Side-chain edits in a nanobody against a GIY-YIG domain-containing protein

This site on a GIY-YIG domain-containing protein mixes leucines, a valine and aromatic rings with asparagines and basic side chains. A binder must cover the nonpolar surface while compensating the polar groups for the water it displaces. All structures and binding effects described here come from computation, not experiment.

Target sequence: MNWVVYMLKCNDSSIYTGISNNLNRRLVTHVNGNGSKYVRARLPFKLIYTEERLSRSKAIKREIEIKKLDKKNKELLVKSYNKKRSHNEYF

Starting nanobody: AVQLQASGGGFVQPGGSLRLSCAASGFTSSDYSMGWFRQAPGKEREFVSAIERGDGDTYYADSVKGRFTISRDNSKNTVYLQMNSLRAEDTATYYCAASKEKYAVAHNFMDYWGQGTQVTVSS

The predicted pose of the binder on its target:
């Protein structure tokens, strides 16, 4: 089961970064207001980024790297991700 | 051409039941994650239920858990939403949607949207 590093764009335009081994279940938890305190206070959100990793430790490492980025660089990651999704058939 | 046809809405009394259908054409529904979303007037579109591509898991918003059941019939290329114990707050336009990706809970990842079907729960 792959781990996913993901980003949510919250209602105040801030970006939340997390990891999960079942992103759909994690998203339901966030939608219900039972996720992180940060996201609960800033509903609704959009899913704007996903990146798969083969292990929890690799996902944690990537999460840390992404959290060190400022907002502009996170948005560049999202733009590249969206361009990939729109130009090429996704998977 | 890809199309999603949502149907089965109507007027029903509180405590009643309805079954919504989302018939897919132009693609195989089991290759896609499928979801139901709803929107009441003056409110944001909200997640209701989803089924992952393949024989994947199902998901429900807390507000409908235990009352609604999502299912897929591959022979009819159709996804259903069985809605039981309906309440006035379930009144909304219900939309089905499909995504190439696993992430059926996020409305902004949906590639295709059906026309809405109206569900009105009133005494």
């Amino acid at each position: 089961m792959n781990w996913v590093v993901y980003m949510l764009k919250c209602n105040d335009s801030s970006i939340y970064t997390g990891i999960s081994n079942n992103l759909n279940r994690r998203l339901v938890t966030h939608v219900n207001g039972n996720g992180s305190k940060y996201v609960r206070a800033r509903l609704p959100f959009k899913l704007i980024y996903t990146e798969e990793r083969l292990s929890r430790s690799k996902a944690i490492k990537r999460e840390i790297e992404i959290k060190k980025l400022d907002k502009k660089n996170k948005e560049l990651l999202v733009k590249s991700y969206n361009k990939k999704r729109s130009h090429n058939e996704y998977f | 051409a890809v199309q999603l046809q949502a149907s089965g809405g109507g007027f029903v009394q509180p405590g009643g039941s309805l079954r919504l259908s989302c018939a897919a054409s132009g693609f195989t529904s089991s290759d896609y994650s499928m979801g139901w979303f709803r929107q009441a007037p003056g409110k944001e579109r909200e997640f209701v239920s989803a089924i992952e591509r393949g024989d994947g898991d199902t998901y429900y918003a807390d507000s409908v858990k235990g009352r609604f059941t999502i299912s897929r019939d591959n022979s009819k290329n159709t996804v259903y939403l069985q809605m039981n114990s309906l309440r006035a707050e379930d009144t909304a336009t219900y939309y089905c949607a499909a995504s190439k990706e696993k992430y059926a809970v996020a409305h902004n990842f949906m590639d295709y949207w059906g026309q809405g079907t109206q569900v009105t729960v009133s005494s």

Numbering is sequential along each chain and follows no antibody scheme. Each candidate is made from and compared with the template, the best design so far. Edited residues belong to the nanobody, and the residues they contact belong to the target.

Candidate 1 combines Y59N and F109W. In CDR2, Tyr59 hydrogen-bonds to target Asn22 and lies against Asn24, Arg25 and Val28; in CDR3, Phe109 rests on Leu47, Tyr81 and Arg85. Predicted affinity decreases. Trp109 adds contact with Thr50 and a hydrogen bond to the Leu47 backbone, but Asn59 reaches only Val28, and nanobody Ala104 loses its backbone bond to Asn24. Uncovering the helix probably costs more than tryptophan returns.

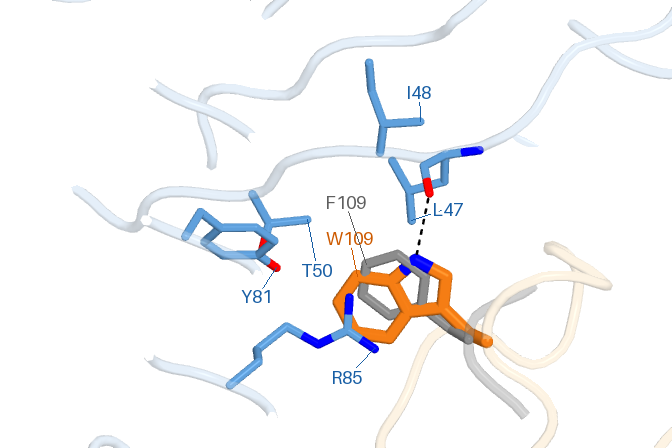
F109W beside target Leu47, Thr50, Tyr81 and Arg85, with the old side chain gray, the new one orange and target residues blue. The close-ups each come from a single predicted structure, whose polar contacts are dashed; the text goes by what most predictions agree on, which may be fewer bonds.

Candidate 2 carries E101Q, N108A and F109V, all in CDR3. Glu101 forms a salt bridge with Arg85, Asn108 touches Lys46 and hydrogen-bonds to the Leu47 backbone, and Phe109 covers the neighboring patch. It is predicted to bind worse. No reliable pose emerges, so the loss of charge and bulk is only a plausible cause.

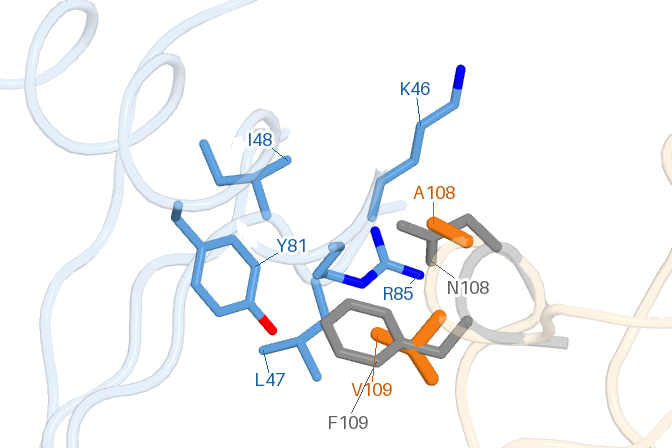
F109V and N108A with target Lys46, Leu47, Tyr81 and Arg85.

Candidate 3 introduces D57R in CDR2, with V105L and A106Y in CDR3. Asp57 grazes Asn22, Val105 sits against Asn24, Leu27 and Val28, and Ala106 meets Leu47. The modelled interaction gets much weaker. The binding geometry is uncertain, but the larger side chains may not fit between the target's helix and strand.

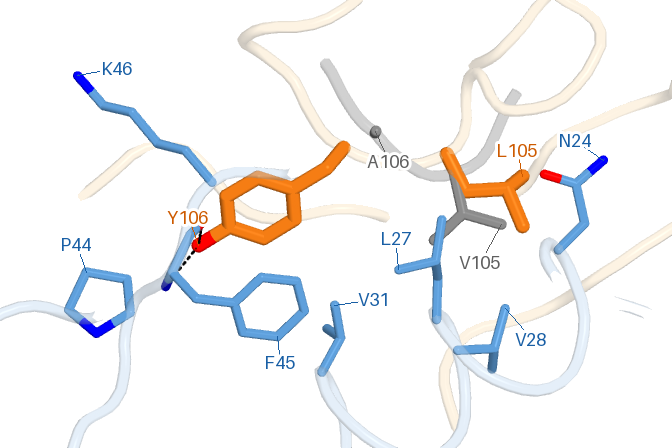
V105L and A106Y with target Asn24, Leu27, Val28 and Lys46.

Candidate 4 pairs E52H in CDR2 with Y103T in CDR3. Nanobody Glu52 hydrogen-bonds to Asn24, while Tyr103 spans Leu23, Leu47 and Thr50. Predicted affinity decreases. His52 only brushes Asn24; Thr103 bonds to it and touches Leu23 and Leu27, but leaves the strand residues. Nanobody Phe109 gains Thr50 as Asn108 loses Lys46. The missing ring, the glutamate's lost bond or both could be responsible.

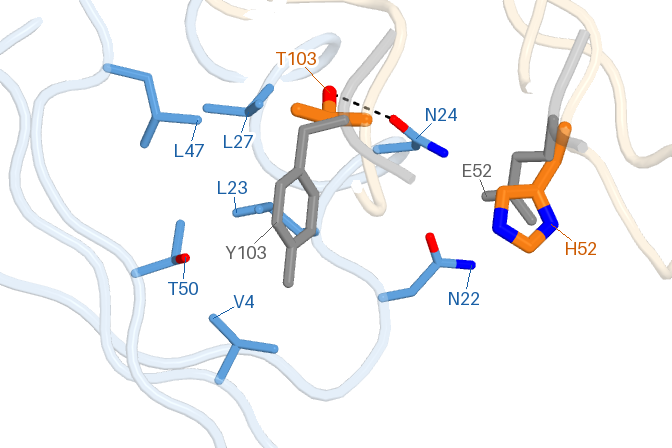
Y103T and E52H with target Leu23, Asn24, Leu27, Leu47 and Thr50.

In candidate 5, V105Y, N108M and F109V replace the valine on the Asn24 helix, the asparagine bonded to Leu47 and the ring beside Tyr81. It is predicted to bind far worse, with no dependable pose. Crowding at one position and a gap at another may contribute.

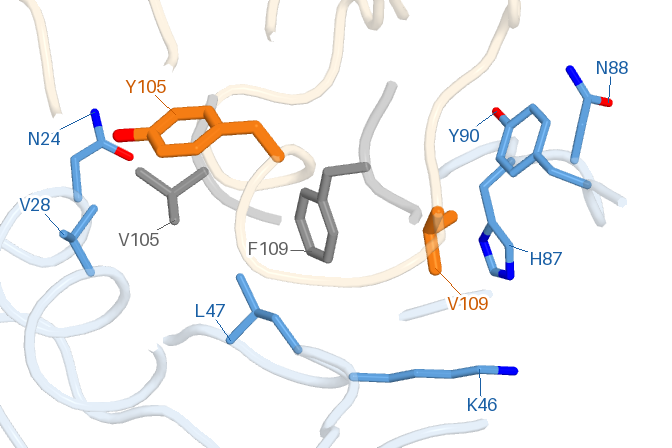
V105Y and F109V with target Asn24, Val28, Lys46 and Leu47.

Candidate 6 makes the CDR3 edits A104P and F109W. Ala104 bonds through its backbone to Asn24, and Phe109 contacts Leu47, Tyr81 and Arg85. Predicted affinity increases, and this becomes the template. Trp109 keeps those partners and adds a hydrogen bond to the Leu47 backbone. Pro104 only skims Asn24, and nanobody Tyr59 loses its bond to Asn22. Proline may stiffen the loop in a useful shape, although neither edit is tested alone.

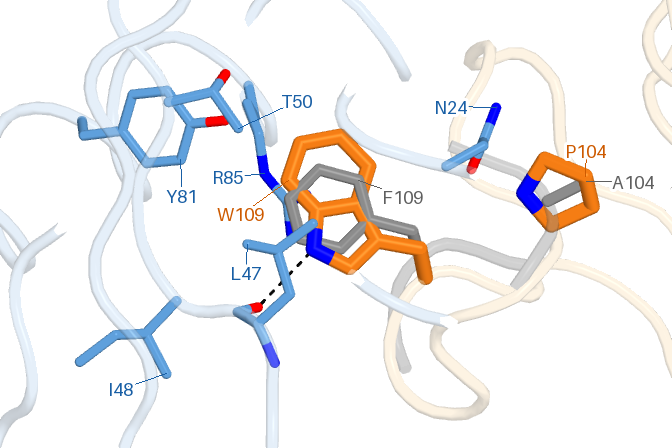
F109W and A104P with target Asn24, Leu47, Tyr81 and Arg85.

Candidate 7 applies D55G and W109F. Asp55 in CDR2 has no lasting target contact, whereas Trp109 holds the Leu47 backbone. Predicted affinity is essentially unchanged, and the template stays. Phe109 keeps the packing without the hydrogen bond, and nanobody Glu101 regains a salt bridge to Arg85 that the template lacks. The indole's bond therefore seems dispensable, or its loss is offset.

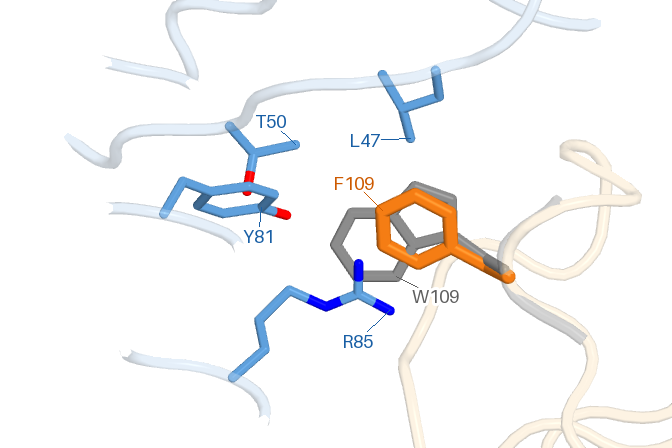
W109F with target Leu47, Thr50, Tyr81 and Arg85.

Candidate 8 brings K100R, E101S and W109E into CDR3. Neither Lys100 nor Glu101 steadily engages the target, while Trp109 lies on Leu47, Tyr81 and Arg85. The modelled interaction gets stronger, and all three edits enter the template. Arg100 leans on Phe91, and Ser101 grazes Tyr90 and Phe91. Glu109 touches Leu47, hydrogen-bonds to Tyr81, and holds Arg85 through a salt bridge and a backbone hydrogen bond. Nanobody Asp111 also pairs with Arg85. Better charge matching or the new Phe91 contact could explain the gain.

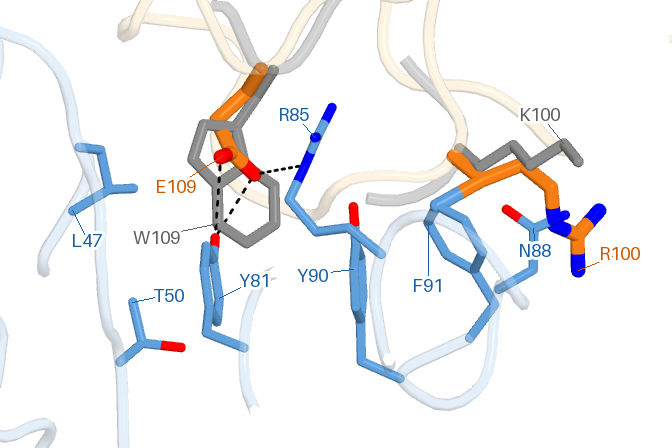
W109E and K100R with target Leu47, Tyr81, Arg85 and Phe91.

Candidate 9 contains R53Q, Y59F and S101D. Arg53 in CDR2 contacts Phe91, Tyr59 covers Asn24, Arg25 and Val28, and Ser101 lightly meets Tyr90 and Phe91. Predicted affinity decreases sharply. Without a trustworthy pose, contacts cannot distinguish the lost hydroxyl from the shift toward negative charge.

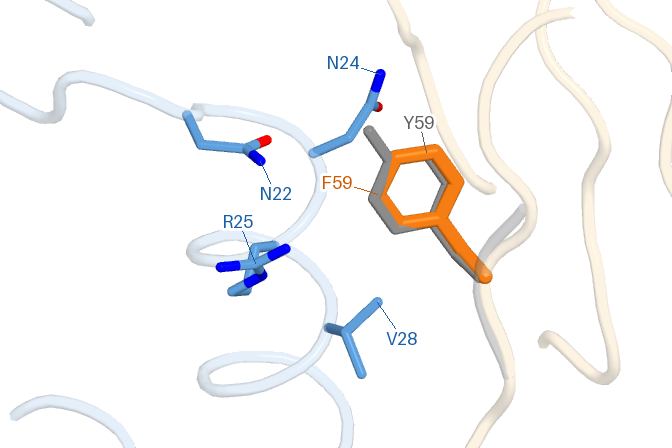
Y59F, overlaid on the template's pose, with target Asn22, Asn24, Arg25 and Val28.

Candidate 10 uses R53M and R100Y to replace two arginines that rest against Phe91. It is predicted to bind much worse and cannot be placed reliably. Arginine can interact favorably with an aromatic face, so removing both may release the target's C-terminal tail.

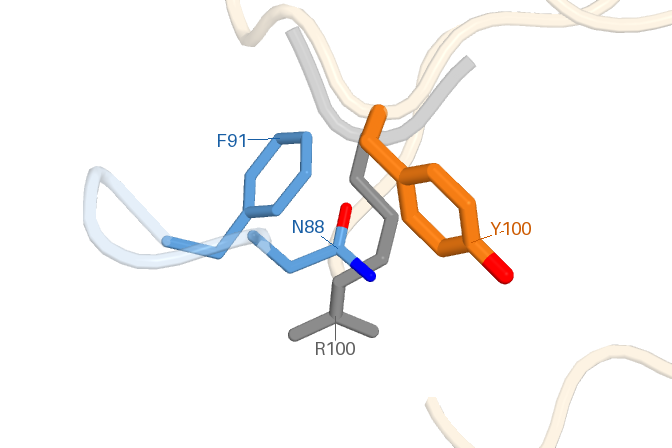
R100Y, overlaid on the template's pose, with target Asn88 and Phe91.

Candidate 11 combines E52H, Y59M and R100W, altering the hydrogen bond to Asn24, the ring on that same helix and the arginine at Phe91. The modelled interaction gets far weaker, and the pose is unresolved. Each position has figured in an earlier decrease, always alongside other edits, so none can be singled out.

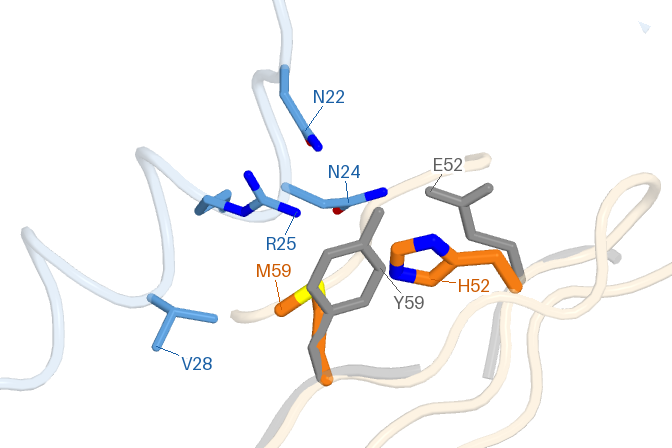
Y59M and E52H, overlaid on the template's pose, with target Asn22, Asn24, Arg25 and Val28.

Candidate 12 carries N108E and E109Y. Asn108 engages Lys46 and the Leu47 backbone, and Glu109 bonds to Tyr81 and Arg85. Predicted affinity decreases. Glu108 keeps the backbone bond, and Tyr109 covers Leu47, Tyr81 and Arg85 while still bonding to Tyr81. However, both salt bridges to Arg85 disappear, and nanobody Tyr59 and Arg100 lose Val28 and Phe91, respectively. These scattered losses may add up.

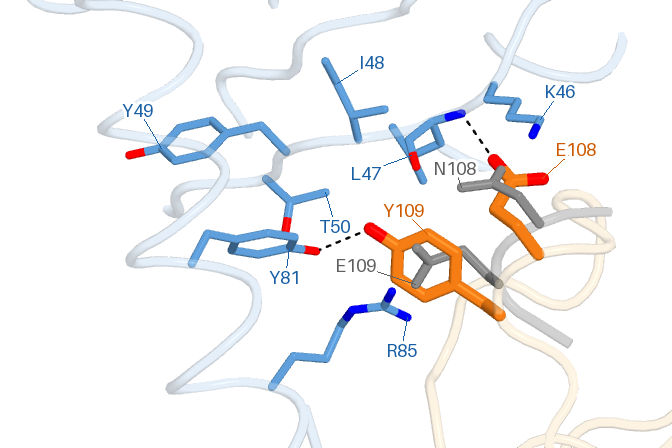
E109Y and N108E with target Lys46, Leu47, Tyr81 and Arg85.

Candidate 13 joins D55G with E109F. Asp55 still lacks a steady partner, while Glu109 contacts Leu47, Tyr81 and Arg85. It is predicted to bind better and becomes the template. Gly55 stays clear of the target, and Phe109 covers the same three residues. The Arg85 salt bridges and the contact of nanobody Arg100 with Phe91 are lost, so contacts alone do not explain the gain. A ring may be cheaper to bury than a carboxylate, or glycine may ease the CDR2 turn. This design differs from candidate 7 only by K100R and E101S, which suggests that pair helps.

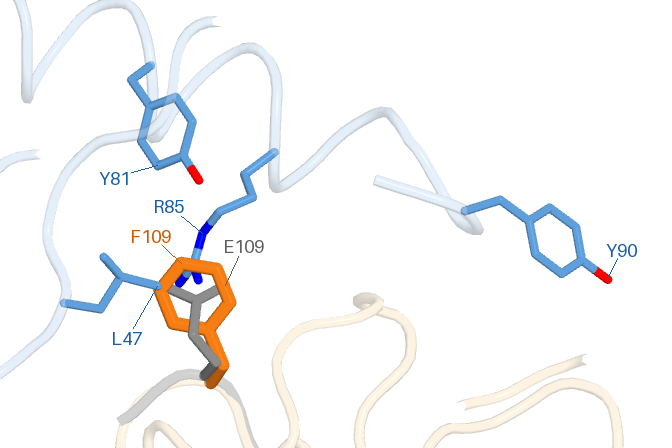
E109F with target Leu47, Tyr81, Arg85 and Tyr90.

Candidate 14 introduces R53L and S101Y. Arg53 now lies against Tyr90, and Ser101 just reaches Phe91. The modelled interaction gets weaker. Tyr101 bonds to the Arg85 backbone and touches Arg85 and Phe91, but Leu53 finds no stable partner. An exposed leucine or a bulky tyrosine may cost more than the new contacts provide.

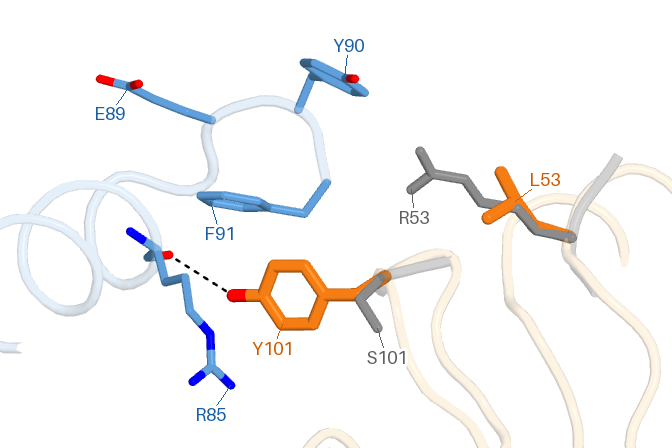
S101Y and R53L with target Arg85, Glu89, Tyr90 and Phe91.

Candidate 15 makes R53N and H107E. Arg53 contacts Tyr90, and His107 in CDR3 brushes Phe45 and Lys46. Predicted affinity holds about level, and the template is kept. Neither new residue steadily touches the target, suggesting that Arg53 is not essential here and that its removal alone does not explain candidate 14.

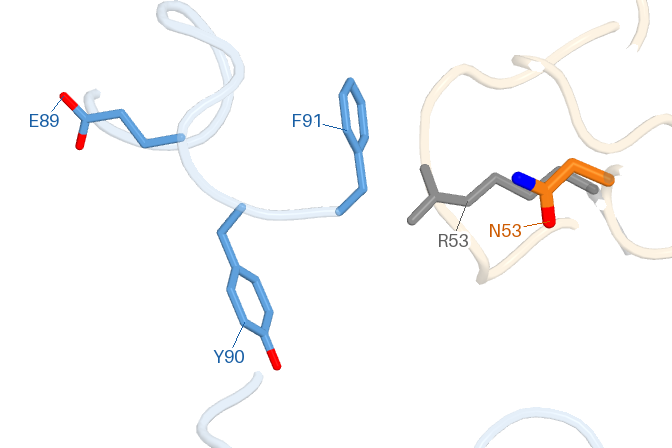
R53N with target Glu89, Tyr90 and Phe91.

In candidate 16, Y103R and F109R replace the two rings that share Leu47, one also covering Leu23 and Thr50, the other Tyr81 and Arg85. Predicted affinity decreases greatly, and the nanobody shifts position. Arg103 keeps Leu23 and Leu47 but loses Thr50. Arg109 bonds to Tyr81 and pairs with Glu89, yet sits close to the positive Arg85. Repulsion and the burial of charge against leucines are likely penalties.

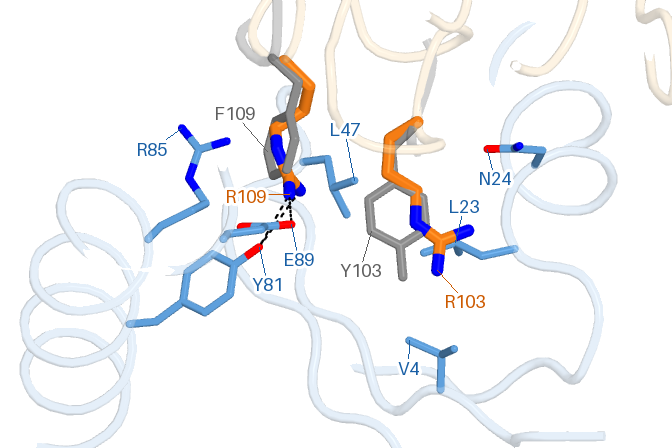
F109R and Y103R with target Leu23, Leu47, Tyr81, Arg85 and Glu89.

Candidate 17 pairs H107I with F109Y. His107 makes marginal contact with Phe45 and Lys46, and Phe109 occupies its patch beside Leu47. It is predicted to bind about as well as the template, which stays. Ile107 has no steady partner, while Tyr109 rests on Leu47 and Arg85 and hydrogen-bonds to Tyr81. That bond may merely repay the cost of stripping water from the hydroxyl.

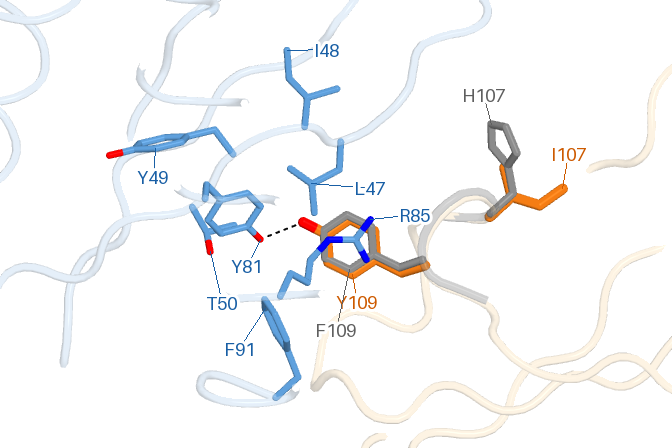
F109Y and H107I with target Leu47, Tyr81 and Arg85.

Candidate 18 combines Y59G, K102G and Y103F. Tyr59 touches Asn24 and Arg25, and Tyr103 covers Leu23, Leu47 and Thr50. Lys102 in CDR3 makes a backbone hydrogen bond to Asn24 and a salt bridge with target Glu52. The modelled interaction gets much weaker, leaving no credible pose. The glycines probably remove useful contacts and loosen both loops.

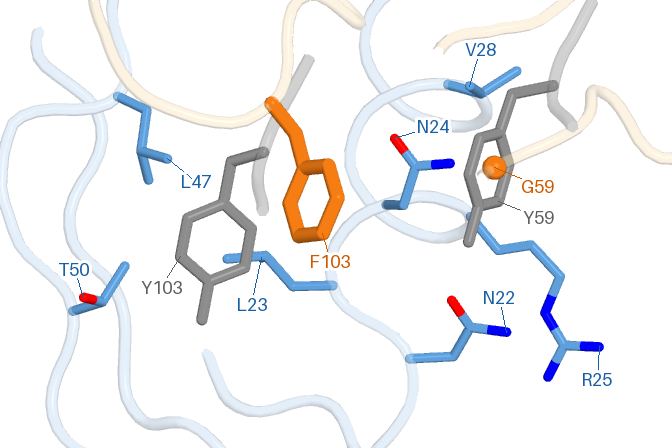
Y103F and Y59G with target Leu23, Asn24, Arg25, Leu47 and Thr50.

The best design overall is candidate 13, which differs from the start by D55G, K100R, E101S and A104P. It is predicted to bind far better than the starting nanobody, and its interface is modelled with confidence.

Final sequence: AVQLQASGGGFVQPGGSLRLSCAASGFTSSDYSMGWFRQAPGKEREFVSAIERGGGDTYYADSVKGRFTISRDNSKNTVYLQMNSLRAEDTATYYCAASRSKYPVAHNFMDYWGQGTQVTVSS

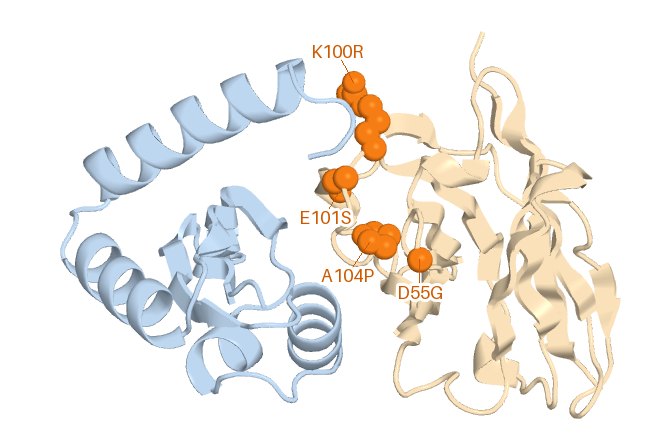
The final complex, with the target pale blue, the nanobody pale orange and side chains that differ from the start as orange spheres.

The predictions favor a nonpolar center around target Leu47, covered by nanobody Tyr103, a small Ala106 and Phe109, with Asn108 bonding to the strand's backbone. Position 109 also accommodates tryptophan, tyrosine or a glutamate paired with target Arg85, depending on the accompanying edits. Along the target helix from Asn24 to Val28, the favored arrangement uses a compact Val105, the rings of Tyr59 and framework Phe47, and a backbone bond from Lys102. At the rim, Lys102 pairs with target Glu52, and framework Asp62 hydrogen-bonds to target Asn32 and Asn34. The best model also retains nanobody Gly55, Arg100, Ser101 and Pro104, although they make little direct contact.

The predictions disfavor candidates that enlarge Val105 or Ala106, remove the ring at 59 or 103, shrink 109 to valine, or place a positive charge there beside target Arg85. Because every candidate carries several edits, these preferences are inferences from combinations.